The target was the head-to-tail stopper.

Target sequence: MSDQRSRVLAGVTRALAEVGEDLTVSRTVTTPNPSNPTLPGVTETTVHSCRGYVYPLEKWDPSTMTRNTVTMVIMDTKSFDPPFVPERGDVVTDGRGREYRLLDRQNPRLLGDDMAFIHPTGAA

Starting binder sequence: SDYFDVDLTEAIRNASFDDRGVLILNVPAPDGSLPRPRVDPGIEVLSPIPSQDDDGPAYDIILRR

Nothing was measured in the laboratory: all structures and outcomes were computational predictions.

## Trial 1

Against the starting design, mutating proline 57 to isoleucine and isoleucine 62 to phenylalanine was predicted to give a poorer binder. Both positions lay in the binder's fifth strand. Neither design could be placed reliably on the target, so contacts offered no explanation.

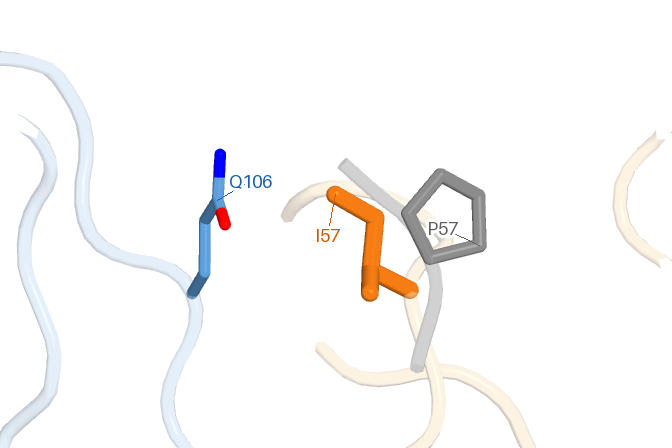
Proline 57 to isoleucine near target Gln106, with the old binder laid onto the new pose (old side chain gray, new one orange, target residues blue). In every panel, a dashed line is a polar contact in that particular model; the text counts only contacts that most of the models share.

## Trial 2

Serine 47 to leucine, in the binder's fourth strand, was expected to lower affinity for the target. The mutation replaced a small polar side chain with a bulky hydrophobic one, but the binder's placement remained too uncertain to suggest a cause. The starting design was retained.

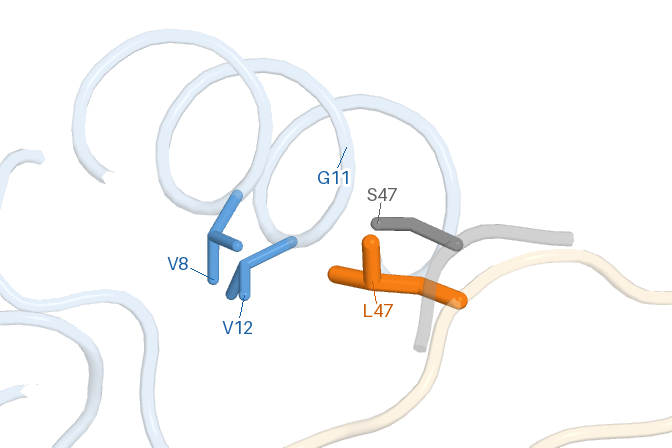
Serine 47 to leucine, with target Val8, Gly11 and Val12.

## Trial 3

For serine 47 to alanine with isoleucine 49 to valine, predicted binding improved, and both mutations were carried forward. The previously unplaced binder now had a defined position. In its fourth strand, Ala47 grazed Gly11, Val12 and Ala15 of a target helix, while Val49 nestled against target Val12, Ile74 and Ile118. Compact nonpolar side chains plausibly suited this hydrophobic surface, although neither mutation could be credited alone.

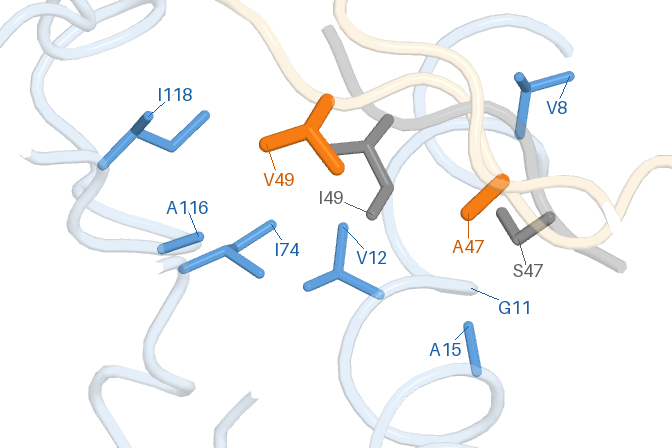
Isoleucine 49 to valine and serine 47 to alanine, with target Val8, Gly11, Val12, Ala15, Ile74, Ala116 and Ile118.

## Trial 4

With aspartate 18 mutated to tyrosine and arginine 64 to isoleucine, the binder was predicted to bind much less strongly than the best design so far. Asp18, in a binder loop, had hydrogen-bonded to target Tyr53. Arg64, in the fifth strand, had formed a salt bridge with target Glu18 and rested against Val19. The variant had no dependable placement, possibly because these polar anchors were removed together.

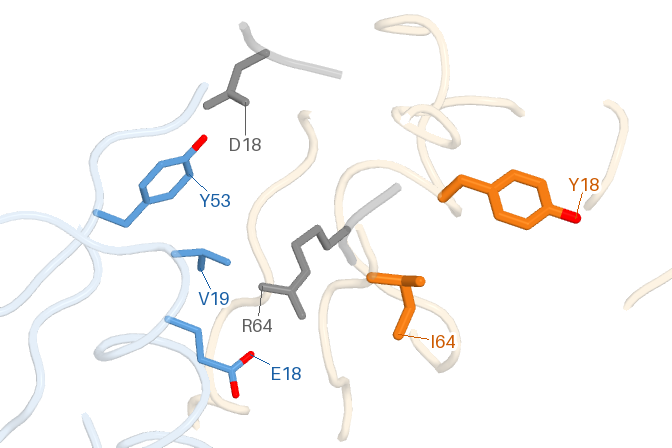
Arginine 64 to isoleucine and aspartate 18 to tyrosine, laid onto the earlier design's pose, with target Glu18, Val19 and Tyr53.

## Trial 5

Against the best design so far, aspartate 2 to histidine with arginine 64 to phenylalanine was predicted to give a far poorer binder. Its position on the target became uncertain. Asp2, in the binder's first strand, had made no consistent contact, so suspicion fell on position 64, where an uncharged ring could not replace the salt bridge to target Glu18.

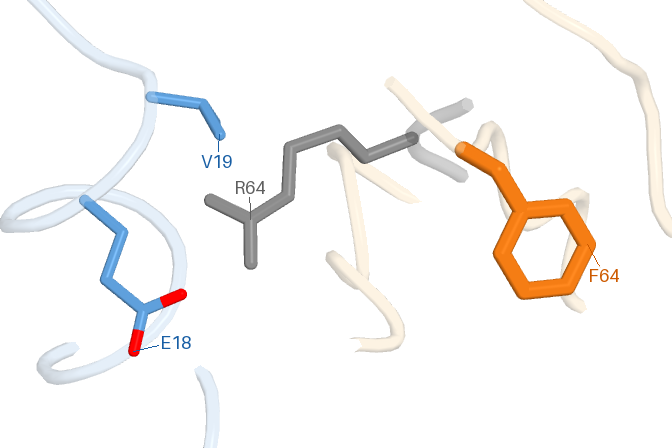
Arginine 64 to phenylalanine, laid onto the earlier design's pose, with target Glu18 and Val19.

## Trial 6

Serine 51 to glycine, in the binder's fourth strand, was expected to lower affinity. Ser51 had brushed target Gln106, Asn107, Pro108 and Ile118, and glycine kept these light contacts except that with Pro108. Removing the side chain may have reduced surface coverage or made the strand more flexible.

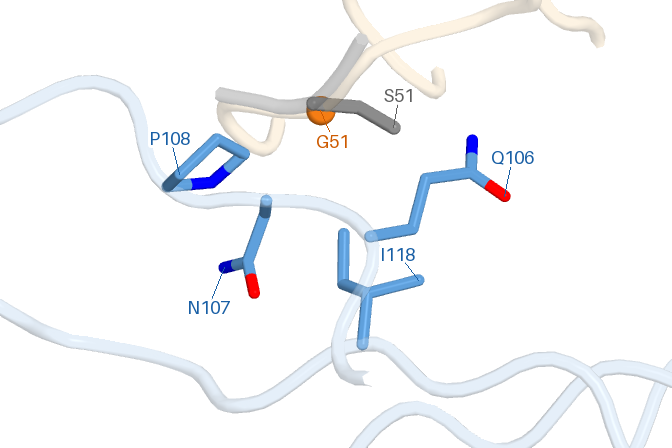
Serine 51 to glycine, with target Gln106, Asn107, Pro108 and Ile118.

## Trial 7

For isoleucine 24 to valine with proline 48 to valine, modelled binding improved, and both mutations were kept. In the binder's second strand, Val24 lay against target Tyr53 and Tyr55, as isoleucine had. Pro48 had skimmed target Val8 and Val12, whereas Val48 reached only Val8, and binder Pro50 lost its packing against target Leu110. These contacts did not explain the gain. Valine generally suits a strand better than proline does, but that contribution was not isolated.

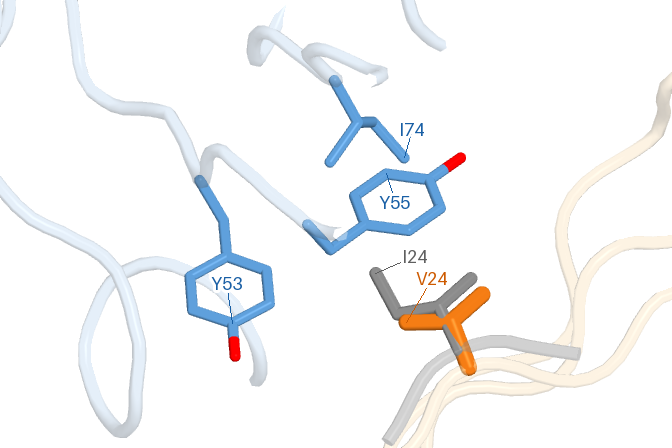
Isoleucine 24 to valine, with target Tyr53, Tyr55 and Ile74.

## Trial 8

With arginine 20 mutated to tyrosine and valine 48 to isoleucine, the binder was predicted to bind much less strongly. Arg20, in a binder loop, had leaned on target Val19 and hydrogen-bonded to its backbone, while Val48 had only grazed target Val8. The variant could not be positioned with confidence. Losing arginine's long, hydrogen-donating side chain seemed the likelier cause.

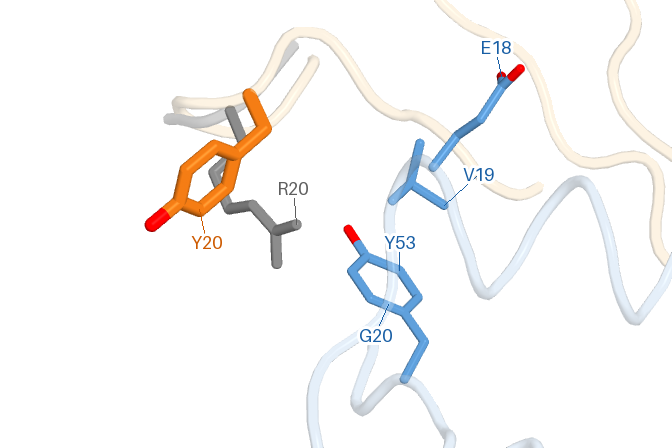
Arginine 20 to tyrosine, with target Glu18, Val19, Gly20 and Tyr53.

## Trial 9

Against the best design so far, aspartate 60 to alanine was predicted to give a better binder, and it was adopted. Asp60, in the binder's fifth strand, had hydrogen-bonded to target Tyr55, whereas alanine made only marginal contact with target Ile118. The hydrogen bond may not have repaid the cost of stripping water from a carboxylate beside a hydrophobic surface.

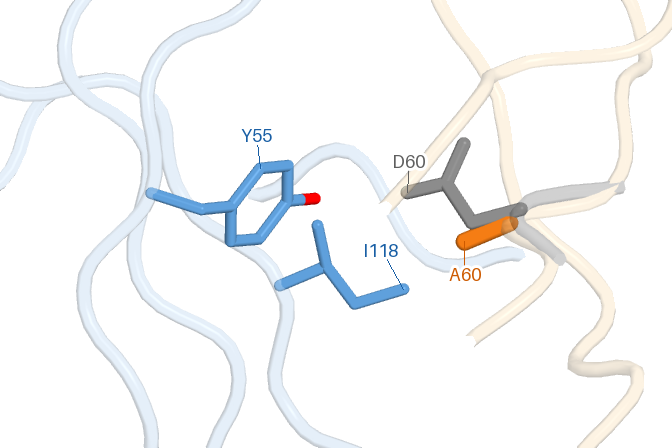
Aspartate 60 to alanine, with target Tyr55 and Ile118.

## Trial 10

Asparagine 26 to aspartate with arginine 64 to alanine was expected to lower affinity. Position 26, in the binder's second strand, stayed against target Leu57 but now carried a charge. Ala64 no longer engaged the target, and with the salt bridge gone, binder Glu44 lay near the similarly charged target Glu18. Binder Arg20 also lost its hydrogen bond to the backbone of target Gly20. Charge repulsion and the lost polar bonds could both have contributed.

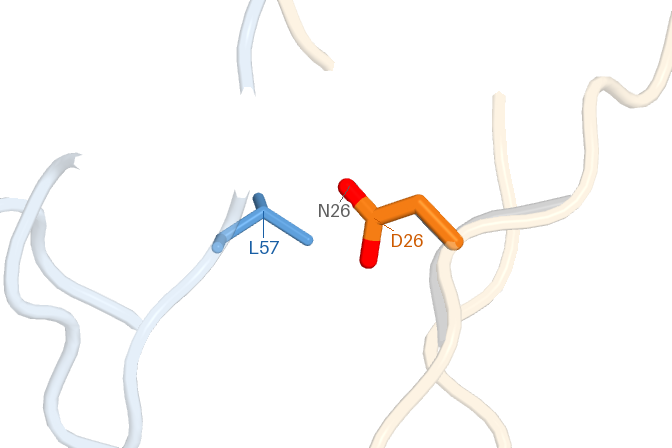
Asparagine 26 to aspartate, with target Leu57.

## Trial 11

For valine 49 to isoleucine with aspartate 54 to tyrosine, predicted binding deteriorated. Ile49 met target Val12 and Ile74, as valine had. In a binder loop, position 54 exchanged a faint contact with target Lys59 for a hydrogen bond to the backbone of target Trp60. Binder Arg64 also gained packing against target Glu18. The decline was not evident from these contacts.

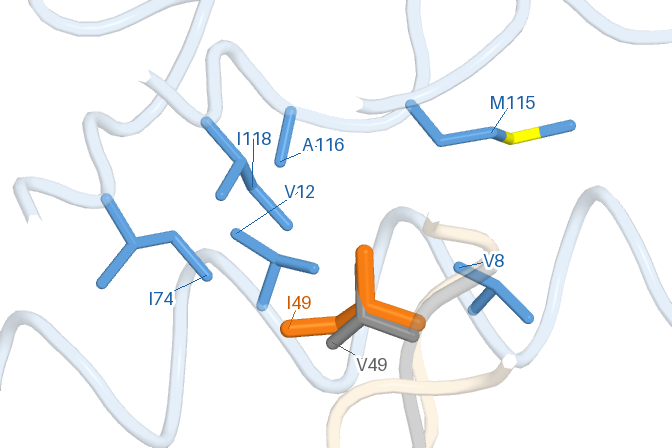
Valine 49 to isoleucine, with target Val8, Val12, Ile74, Met115, Ala116 and Ile118.

## Trial 12

With arginine 20 mutated to glutamate and isoleucine 62 to arginine, the binder was predicted to bind much less strongly. It no longer had a reliable placement. Arg20 had hydrogen-bonded to the backbone of target Val19 and Gly20, and glutamate cannot normally donate such bonds. Ile62 had lightly contacted target Ala15, Val19 and Ile74, nonpolar neighbours that probably offered little to a charged side chain.

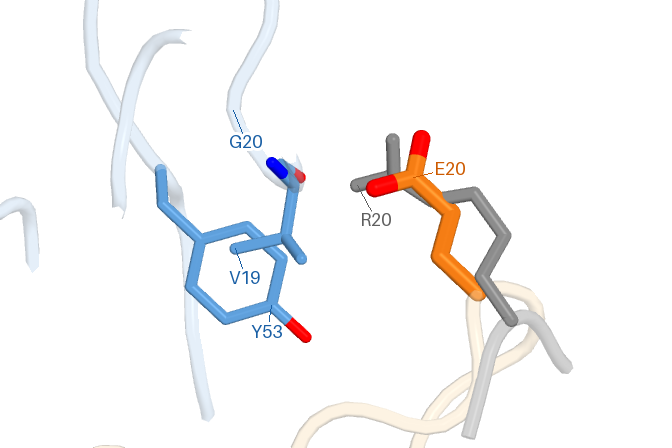
Arginine 20 to glutamate, laid onto the earlier design's pose, with target Val19, Gly20 and Tyr53.

## Trial 13

Against the best design so far, leucine 46 to phenylalanine with proline 50 to serine was predicted to give a far poorer binder. Both lay in the binder's fourth strand. Leu46 had sat against target Ala15 and Val19, and phenylalanine extended to Arg14 and Glu18 as well. Pro50 had brushed target Asn107 and Ile118, to which serine added faint contacts with Leu9, Arg109 and Asp114. Broader contact did not explain the loss, although the bulkier ring or the removal of proline's rigidity might have disturbed the fit.

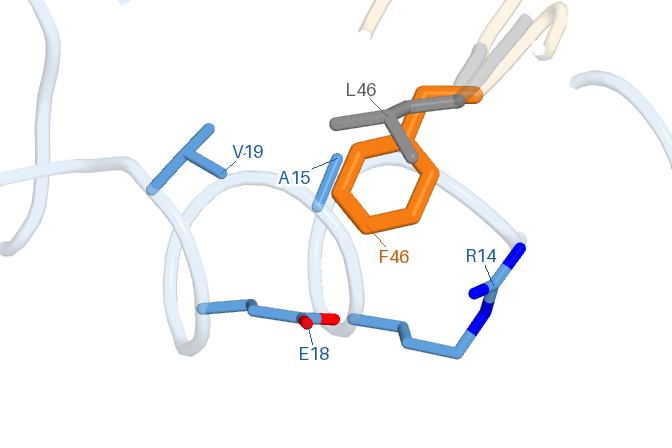
Leucine 46 to phenylalanine, with target Arg14, Ala15, Glu18 and Val19.

## Trial 14

Valine 24 to glutamate with leucine 34 to phenylalanine was expected to lower affinity sharply. The variant's position on the target was unresolved. Leu34, in the binder's third strand, had made no lasting contact, whereas Val24 had lain against target Tyr53 and Tyr55. A charge on that aromatic patch, which had accommodated isoleucine and valine, was the more plausible cause.

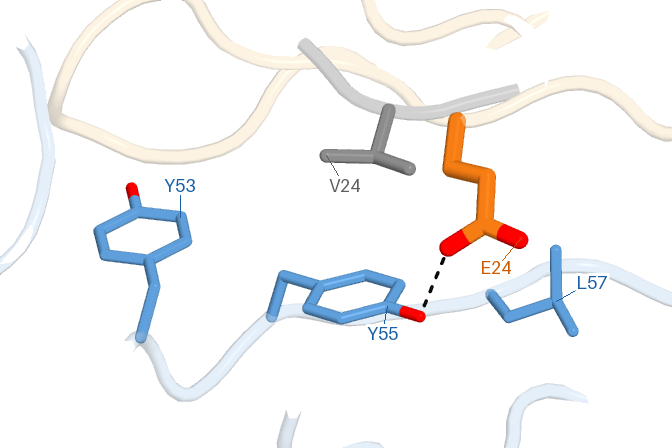
Valine 24 to glutamate, with target Tyr53, Tyr55 and Leu57.

## Trial 15

For arginine 20 to tyrosine with leucine 46 to arginine, modelled binding deteriorated greatly. No trustworthy placement remained. The pair removed the hydrogen bonds from binder Arg20 to the backbone of target Val19 and Gly20, and put a charge where binder Leu46 had covered target Ala15 and Val19. Either change could have undermined the grip around Val19.

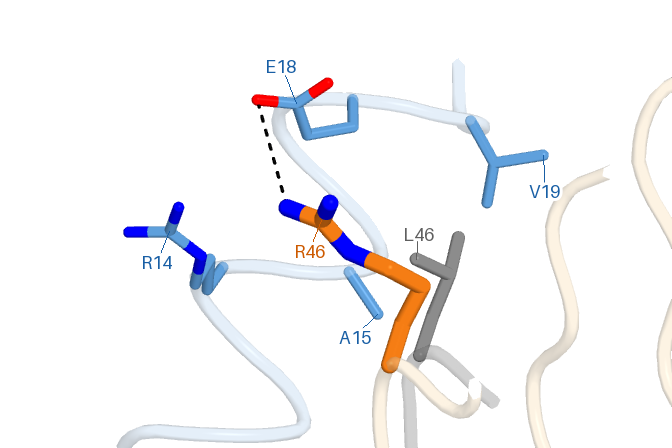
Leucine 46 to arginine, with target Arg14, Ala15, Glu18 and Val19.

## Trial 16

With leucine 34 mutated to isoleucine and serine 51 to lysine, the binder was predicted to bind more strongly, and both mutations were carried forward. Position 34, previously without a consistent partner, now just reached target Gln4. Where serine had only skimmed the surface, Lys51 hydrogen-bonded to target Gln106 and lay against both Gln106 and Ile118. Lysine's long nonpolar stem and polar tip appeared to suit this mixed site, though it was not tested alone.

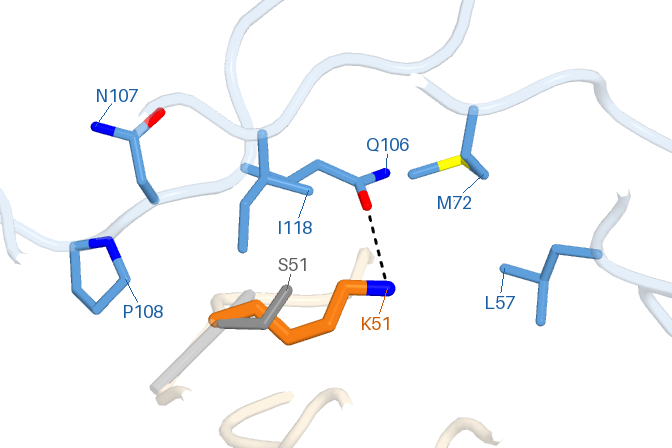
Serine 51 to lysine, with target Leu57, Met72, Gln106, Asn107, Pro108 and Ile118.

## Trial 17

Against the best design so far, valine 49 to serine with lysine 51 to glutamate was predicted to give a poorer binder. Valine's close fit with target Val12 and Ile74 gave way to light contacts with Val12, Ala116 and Ile118. Glu51 still rested on target Ile118 but lost Gln106, and binder Pro50 lost its packing against target Met115. Binder Tyr3 newly met target Gln4 and Arg5, hydrogen-bonding to the latter's backbone, but this apparently did not offset the losses along the fourth strand.

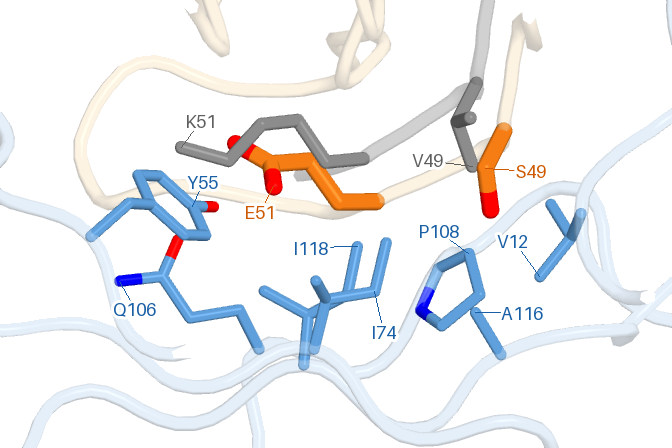
Lysine 51 to glutamate and valine 49 to serine, with target Val12, Tyr55, Ile74, Gln106, Pro108, Ala116 and Ile118.

## Trial 18

Arginine 20 to leucine was expected to lower affinity substantially. Binder Arg20 had lain against target Val19 and hydrogen-bonded to the backbone of Glu18, Val19 and Gly20, whereas leucine merely grazed Val19. This lone mutation suggested that arginine capped the exposed carbonyls at the end of the target helix, consistent with the declines in the tyrosine and glutamate variants.

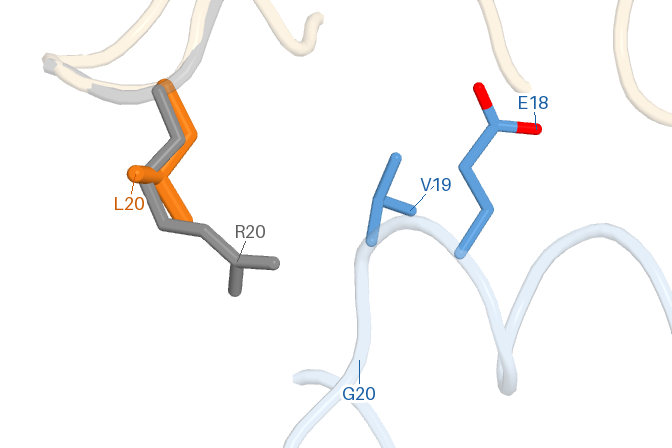
Arginine 20 to leucine, with target Glu18, Val19 and Gly20.

## Trial 19

For glutamine 52 to glutamate, predicted binding held roughly steady, and glutamine was retained. Both residues, in the binder's fourth strand, formed a backbone-to-backbone hydrogen bond with target Gln106. That bond did not involve the side chain, which probably explained the tolerance.

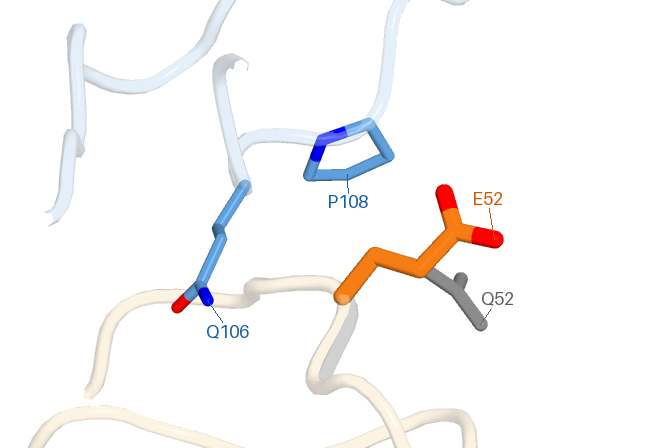
Glutamine 52 to glutamate, with target Gln106 and Pro108.

## Final design

The best design overall came from trial 16. It had a confidently modelled interface and was predicted to bind far better than the starting design. It carried isoleucine 24 to valine, leucine 34 to isoleucine, serine 47 to alanine, proline 48 to valine, isoleucine 49 to valine, serine 51 to lysine and aspartate 60 to alanine.

Final binder sequence: SDYFDVDLTEAIRNASFDDRGVLVLNVPAPDGSIPRPRVDPGIEVLAVVPKQDDDGPAYAIILRR

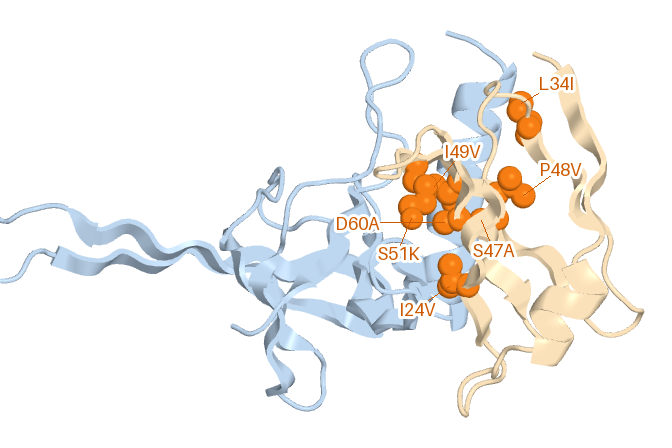
The whole final complex, with the target pale blue, the binder pale orange and side chains that differ from the start as orange spheres.

## What the predictions favored

The predictions favored a hydrophobic centre of modest side chains. Binder Val49 covered target Val12 and Ile74, Leu46 and Val22 met target Val19, and Val24 lay on target Tyr53 and Tyr55. Binder Pro50 rested against target Pro108 and Met115, and Asn26 against target Leu57. Small alanines were preferred at binder positions 47 and 60.

Around this centre, the predictions favored polar anchors. The clearest was binder Arg20, bonded to the target backbone from Glu18 to Gly20. Binder Arg64 supplied a positive charge for target Glu18, Asp18 hydrogen-bonded to target Tyr53, and Lys51 and the backbone of residue 52 engaged target Gln106.

Single mutations argued against leucine at binder positions 20 and 47, glycine at 51 and aspartate at 60. Paired mutations argued less firmly against removing Arg64, placing charges at 24, 46 or 62, adding an aromatic ring at 46, or making 49 polar. Extra contacts alone did not reliably improve predicted binding.